Side-chain replacements in a minibinder against a histidine kinase

Our target is a histidine kinase from Roseibium aggregatum, possibly just one domain of it.

Target sequence: MFILTPFLSHASEYGTKQEAVDMVKRVVERFDRDGGEKTFAAVTDQSTPEFHDRDLYPFIYDLNGVNVAHGARPALVGKNLLKLKDQDGKYLIQEMIDIAKGEPGHGWVDYKWPNPLNNRIEDKSSYIERMGDYFVGVGVYRF

Starting binder: MSSESDRIIEEALRRRSGNSSSAEEIVSLLIISEDDLFPSDDVLDRFLERLSVDELEAIYKVLKDYFSDPDDRLLRRIKEALERRRR

Computed backbone of the complex, before any changes:
């Protein structure tokens, strides 16, 4: 007997909030296992599938606002983005730092950011989690 | 494609008529949207040519606070645009 359940056709095209949380946890696990240098390199290296899945990619900042890894935009590494505003005027990095430094040290931030699948600035919601002296985030463009 | 880039460029230019904070808004646009809005040097240079010398100097000064790499594309193209204006 063969039974097929219908699958949601849209789930495979775009990352989900749960998949973003799961990817954050994998970055934290890699950080705990291998340390910062190897983890940051793996996040930034777009050629590896470990941390690059459809529109899902991690980013990592220190708690002063310096990017140390970016899965979609390696050119950001080394920049202090503390004062960066999205086109709605939101200080997205400051808000992420406030979440990471607060309790429970994780949460969601909504802001405008380029979608790597179509290169358009879209609404993005990122799950943020404190990771030692850093924070890591992964966001979704369909939520 | 190019119409979406033109629209965003037009909005950024419209905002620059405000005050000194407009340089920070242009810099934020350049940082966030470099590859999307400015995929070629021709497109980036066309945008930069619409800015005044004073605006170019202001965004260059702000951008230097963000970059550790003196060879960064944005810094190099803005510096060259300033040099073209001084000839």

Every structure and every effect on binding described here is a computed prediction, and none is measured.

1. Honestly, the binder's Asp36→Gln/Tyr66→Leu variant looks like a wash in the prediction. Asp36, on helix 2, gives up a salt bridge with the target's Arg73. On helix 4, Tyr66 rests against target Leu81, whereas the smaller leucine only grazes Lys79 and Asn80. Neither original contact seems essential in this pose, and the starting design remains the running best.

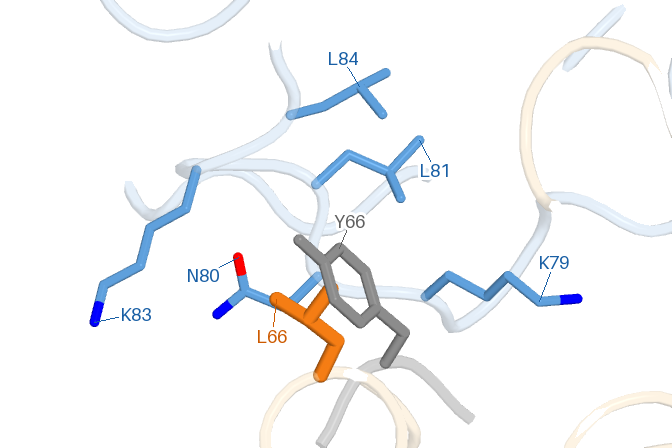
Tyr66→Leu near target Lys79, Asn80 and Leu81, with the old side chain gray, the new one orange and target residues blue. Each close-up shows one of several predicted models, with close polar atoms joined by dashes; the text goes by what most predictions agree on, which may be fewer bonds.

2. The Arg15→Glu/Asp72→Glu variant, modelled with the target, is seemingly a far weaker binder. Beforehand, Arg15 on helix 1 brushes target Gln87, and Asp72, in a loop, pairs with target Lys79. With one charge reversed and the other on a longer side chain, no reliable pose emerges. The contacts do not tell us which replacement matters, and we keep neither.

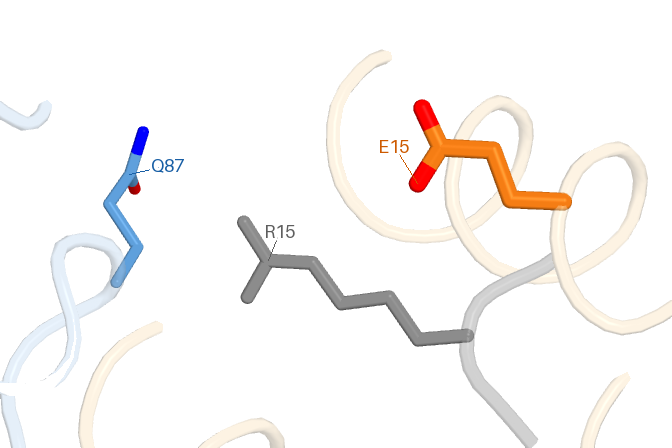
Arg15→Glu near target Gln87, with the variant laid onto the earlier pose.

3. My guess from the prediction is that Ile32→Pro greatly weakens binding. Ile32 sits in helix 2, against a hydrophobic patch formed by the target's Leu84, Trp113 and Pro114. With proline, the binder cannot be placed with confidence. Proline lacks the backbone hydrogen that a helix needs, so it probably distorts the helix as well as removing the packing. Isoleucine stays.

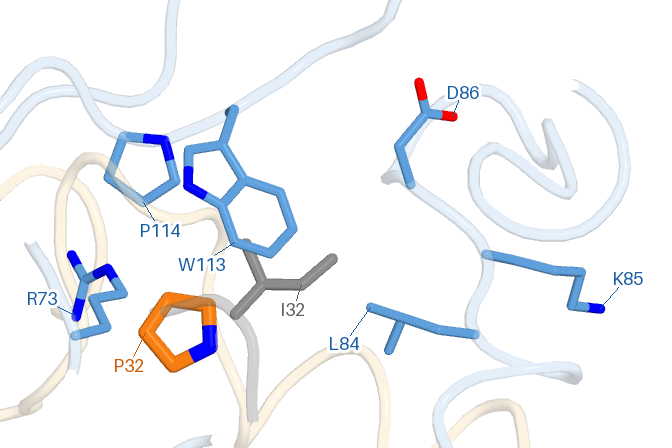
Ile32→Pro laid onto the earlier pose, near target Leu84, Trp113 and Pro114.

4. The Ser28→Met/Ser33→Val variant looks like an improvement in predicted binding, and becomes the running best. Both positions are on helix 2. Ser28 only skims target Leu84 and Lys85, while methionine reaches Leu84, Asp86, Trp113, Pro114 and Ile121. Ser33 has no consistent partner, while valine meets target Arg73, Pro114 and Asn119. The pose shifts too: on helix 1, Glu4 and Glu11 form salt bridges with target Arg120 and Ile8 meets Asn119, while binder Asp72 loses its bridge to Lys79. Burying more nonpolar surface plausibly helps, though we cannot divide the credit.

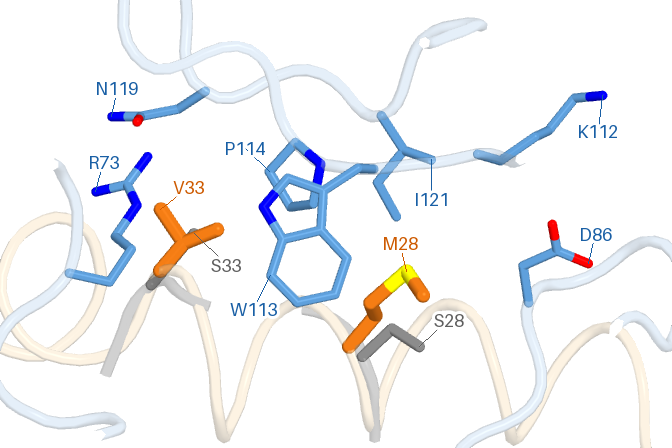
Ser28→Met/Ser33→Val near target Trp113, Pro114, Asn119 and Ile121, with the old binder laid onto the new pose.

5. Modelled in the complex, Glu4→Tyr/Ile32→Lys appears to bind far more weakly, and is dropped. It finds no convincing pose. Tyrosine lacks the charge that pairs Glu4 with target Arg120. Lysine brings a positive charge to where Ile32 touches target Arg73, Leu76, Trp113 and Pro114, a largely nonpolar site with a positive charge of its own. Either change could be costly.

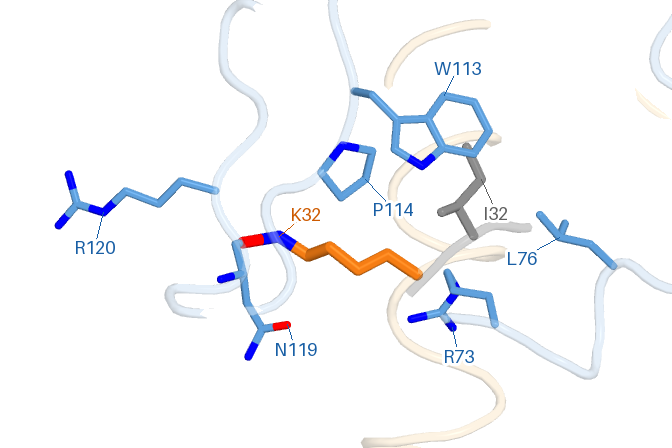
Ile32→Lys among target Arg73, Leu76, Trp113 and Pro114.

6. My reading is that Glu34→Gln strengthens predicted binding, so we carry it forward. Neither side chain at this helix 2 position makes a lasting contact with the target, and binder Ile32 actually loses touch with target Leu76. The replacement removes a negative charge, but the contacts do not explain the gain.

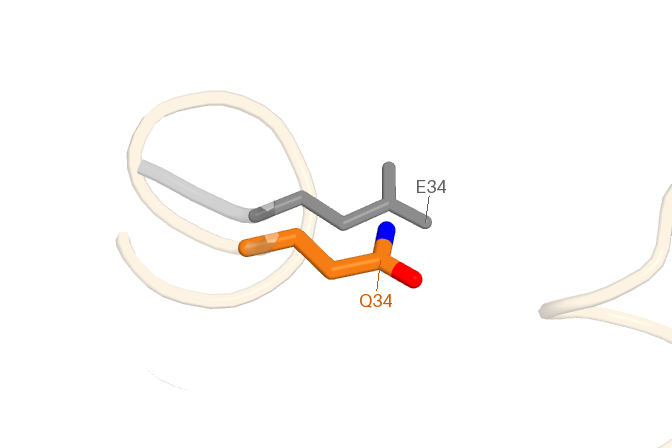
Glu34→Gln, with no target residue close enough to be drawn.

7. Honestly, the Ile32→Ala/Phe67→Val variant looks like a step backward in the prediction. Alanine keeps the backbone hydrogen bond to target Arg73 and still touches Trp113 and Pro114, but packing against Arg73 passes to binder Val33. In a binder loop, Phe67 leans on target Lys79, whereas valine has no regular partner. Binder Tyr66 also loses target Leu81. Two smaller side chains probably leave the interface less well filled, and we keep neither.

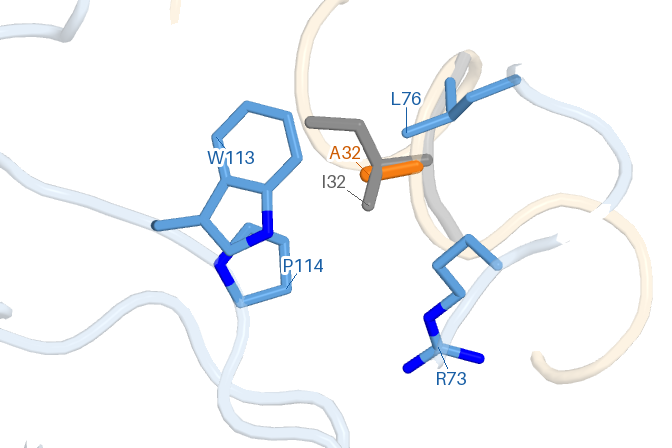
Ile32→Ala near target Arg73, Trp113 and Pro114.

8. The Glu25→Lys/Ile32→Ala variant, modelled with the target, is seemingly a much weaker binder. Glu25 on helix 2 lies lightly against target Gln87 and Ile121, and Ile32 against Arg73, Trp113 and Pro114; afterwards there is no dependable pose. Since alanine allows a pose in the previous variant, the charge reversal may add to the damage, although it is not tested alone. The running best stands.

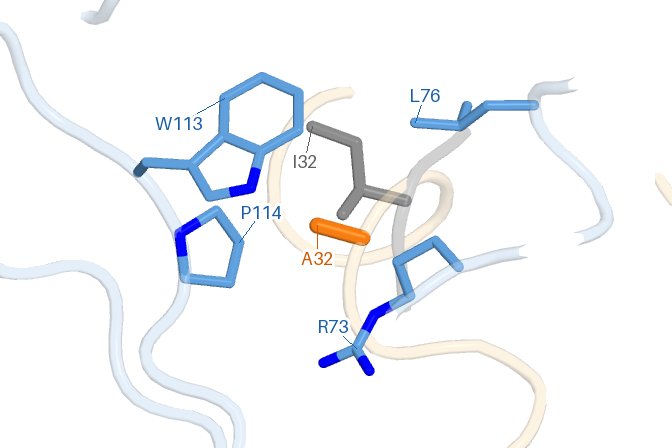
Ile32→Ala beside target Arg73, Leu76, Trp113 and Pro114.

9. My guess is that Leu29→Tyr leaves predicted binding about unchanged. Both side chains reach from helix 2 to target Ile121, and tyrosine adds a hydrogen bond to that residue's backbone. Such a bond may only repay the cost of taking polar groups out of water. We stay with leucine.

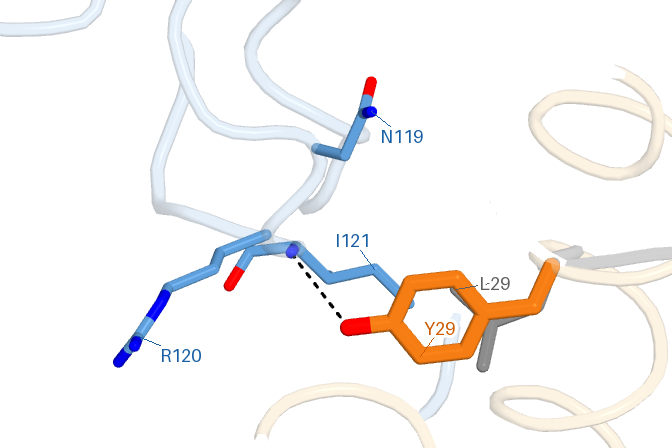
Leu29→Tyr near target Asn119, Arg120 and Ile121.

10. The Met28→Thr variant looks like a large step backward in computed binding. Methionine spans target Leu84, Asp86, Trp113, Pro114 and Ile121, and with threonine the binder's placement becomes uncertain. Threonine is short and polar, like the original serine, which suggests that this site needs a long, nonpolar side chain. Methionine stays.

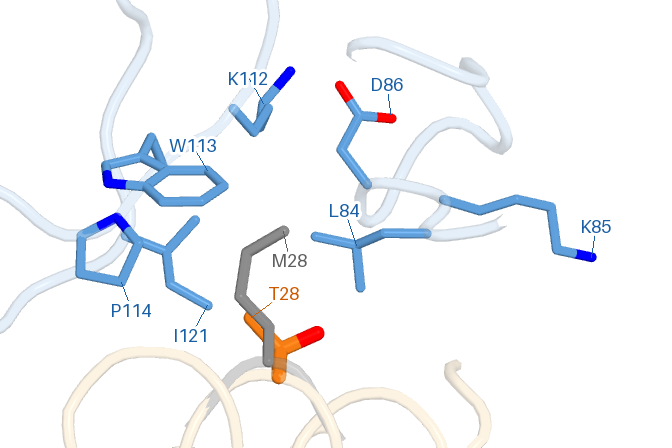
Met28→Thr among target Leu84, Asp86, Trp113, Pro114 and Ile121.

11. Modelled in the complex, Ile31→Leu seems to bind more strongly, and becomes the running best. On helix 2, isoleucine now only grazes target Leu76, Lys79 and Leu81, whereas leucine settles against Leu76 and Lys79. Binder Glu24 gains contact with target Asp86, while binder Ile32 loses its backbone hydrogen bond to Arg73. Leucine has the same size but branches farther from the backbone, so the gain probably reflects shape.

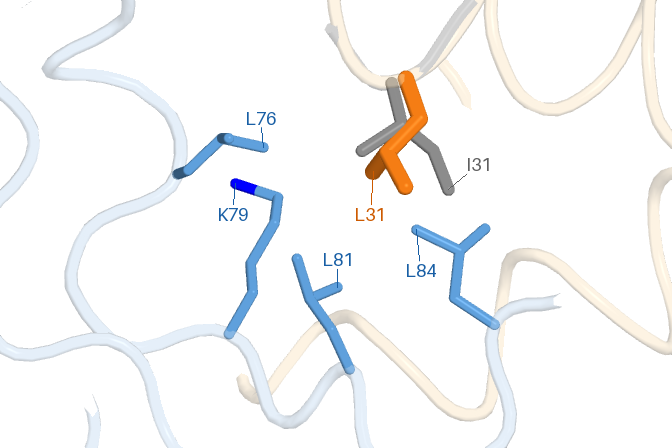
Ile31→Leu near target Leu76, Lys79, Leu81 and Leu84.

12. From the prediction, I expect Glu24→Pro/Ile32→Tyr to weaken binding greatly. Glu24 on helix 2 lies against target Lys85 and Asp86 and forms a salt bridge with the lysine; proline hardly reaches either. Tyr32 touches target Arg73, Trp113 and Pro114 and restores the backbone hydrogen bond, but lacks isoleucine's contact with Leu76. Binder Glu25, Val33 and Tyr66 each lose a contact too. The missing charge, the proline or the bulky ring could be responsible, and both replacements are dropped.

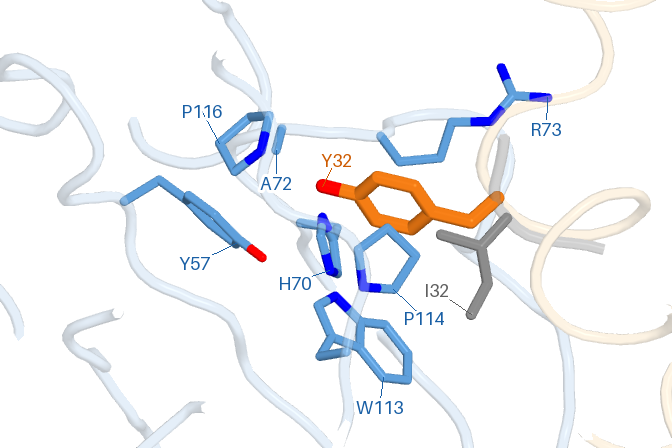
Ile32→Tyr near target residues including Arg73, Trp113 and Pro114.

13. Frankly, the Glu25→His/Leu31→Met variant looks like a major setback in predicted binding. Histidine exchanges packing against target Gln87 for a hydrogen bond, and also touches Ile121. Methionine leaves target Leu76 and Lys79 for Leu81 and Leu84, and binder Glu24 loses target Asp86. These trades do not clearly explain so large a drop. The running best is unchanged.

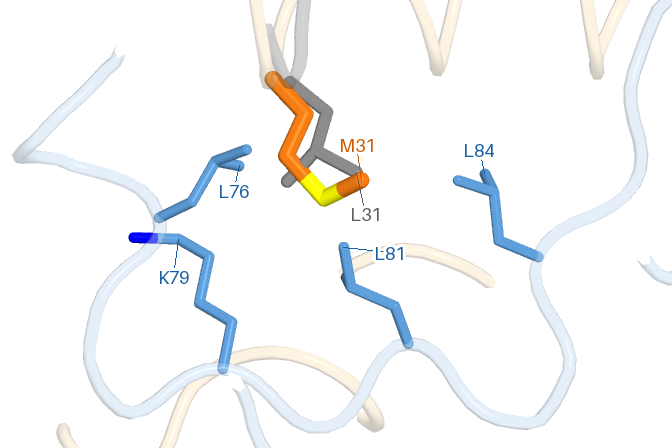
Leu31→Met near target Leu76, Lys79, Leu81 and Leu84.

14. The Asp36→Val/Tyr66→Phe variant, modelled with the target, is seemingly a stronger binder, and we keep both replacements. Valine still touches target Asn119, but gives up aspartate's hydrogen bond to it and the salt bridge with Arg73. Phenylalanine keeps the ring against target Leu81, Lys83 and Leu84, without tyrosine's hydrogen bond to the Leu84 backbone. Binder Leu31 now reaches Leu84 as well. Perhaps nonpolar packing is worth more here than those polar bonds, though neither replacement is tested alone.

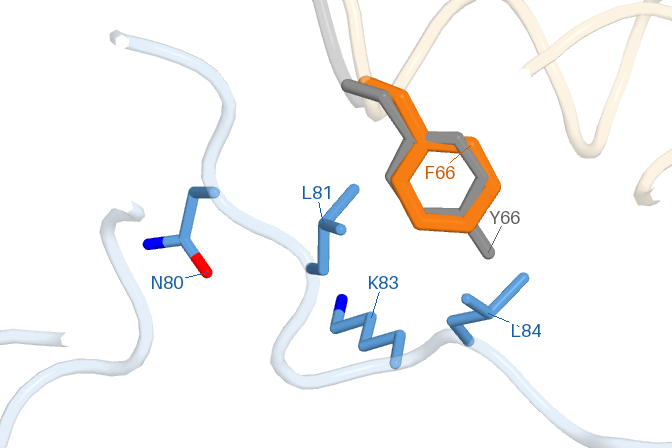
Tyr66→Phe beside target Leu81, Lys83 and Leu84.

15. My guess is that Leu31→Phe/Val36→Lys sharply weakens predicted binding. Phenylalanine keeps target Leu76 and Lys79 but swaps Leu84 for Leu81, which binder Phe66 loses. Lysine, like valine, touches target Asn119. Binder Glu25 loses target Gln87, although binder Ile32 gains Leu76 and binder Asp35 forms a salt bridge with Arg73. The ring may crowd its neighbours, or lysine may sit poorly near that arginine. We keep neither.

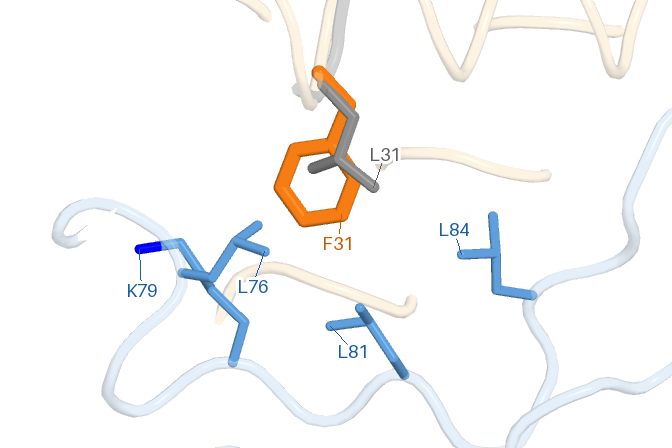
Leu31→Phe near target Leu76, Lys79, Leu81 and Leu84.

16. Honestly, the Ile32→Val variant looks like a wash in the prediction. Valine is one carbon smaller but similarly branched, and meets the same target residues, Arg73, Trp113 and Pro114. That extra carbon seems to matter little, and the running best keeps isoleucine.

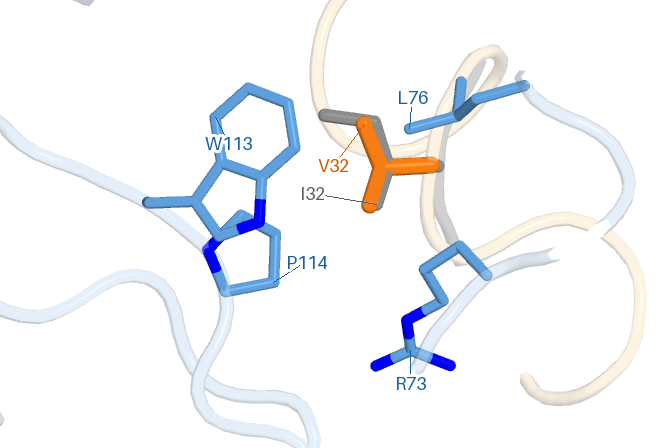
Ile32→Val near target Arg73, Trp113 and Pro114.

The best design overall is variant 14, which carries Ser28→Met/Ile31→Leu/Ser33→Val/Glu34→Gln/Asp36→Val/Tyr66→Phe. It is predicted to bind far better than the start, and its interface is modelled with confidence.

Final binder: MSSESDRIIEEALRRRSGNSSSAEEIVMLLLIVQDVLFPSDDVLDRFLERLSVDELEAIYKVLKDFFSDPDDRLLRRIKEALERRRR

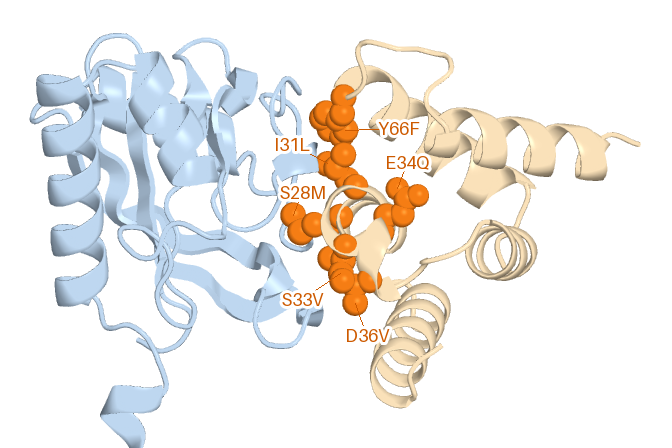
The whole final complex, with the target pale blue, the binder pale orange and side chains that differ from the start as orange spheres.

So what does this target want? The predictions favor a nonpolar face on the binder's helix 2. At its centre are a long, flexible methionine at 28, reaching target Leu84, Trp113 and Ile121, and a compact isoleucine or valine at 32, against Arg73, Trp113 and Pro114. Leucine at 31 fits against target Leu76 and Lys79, and either leucine or tyrosine at 29 covers Ile121. Valines at 33 and 36, by target Asn119, and phenylalanine at 66, by Leu81 and Leu84, are each supported only as part of a pair. Glutamine is favored over glutamate at 34, for reasons that remain unclear.

Around that core, the favored design keeps Phe67 against target Lys79 and sets acids opposite the target's positive charges: binder Glu4 and Glu11 at Arg120, and Glu24 at Lys85. The predictions argue most directly against proline at 32 and a short polar side chain at 28. From paired replacements, they also suggest caution with alanine, lysine or tyrosine at 32, methionine or phenylalanine at 31, lysine at 36, and the loss of glutamate at 4, 24 or 25.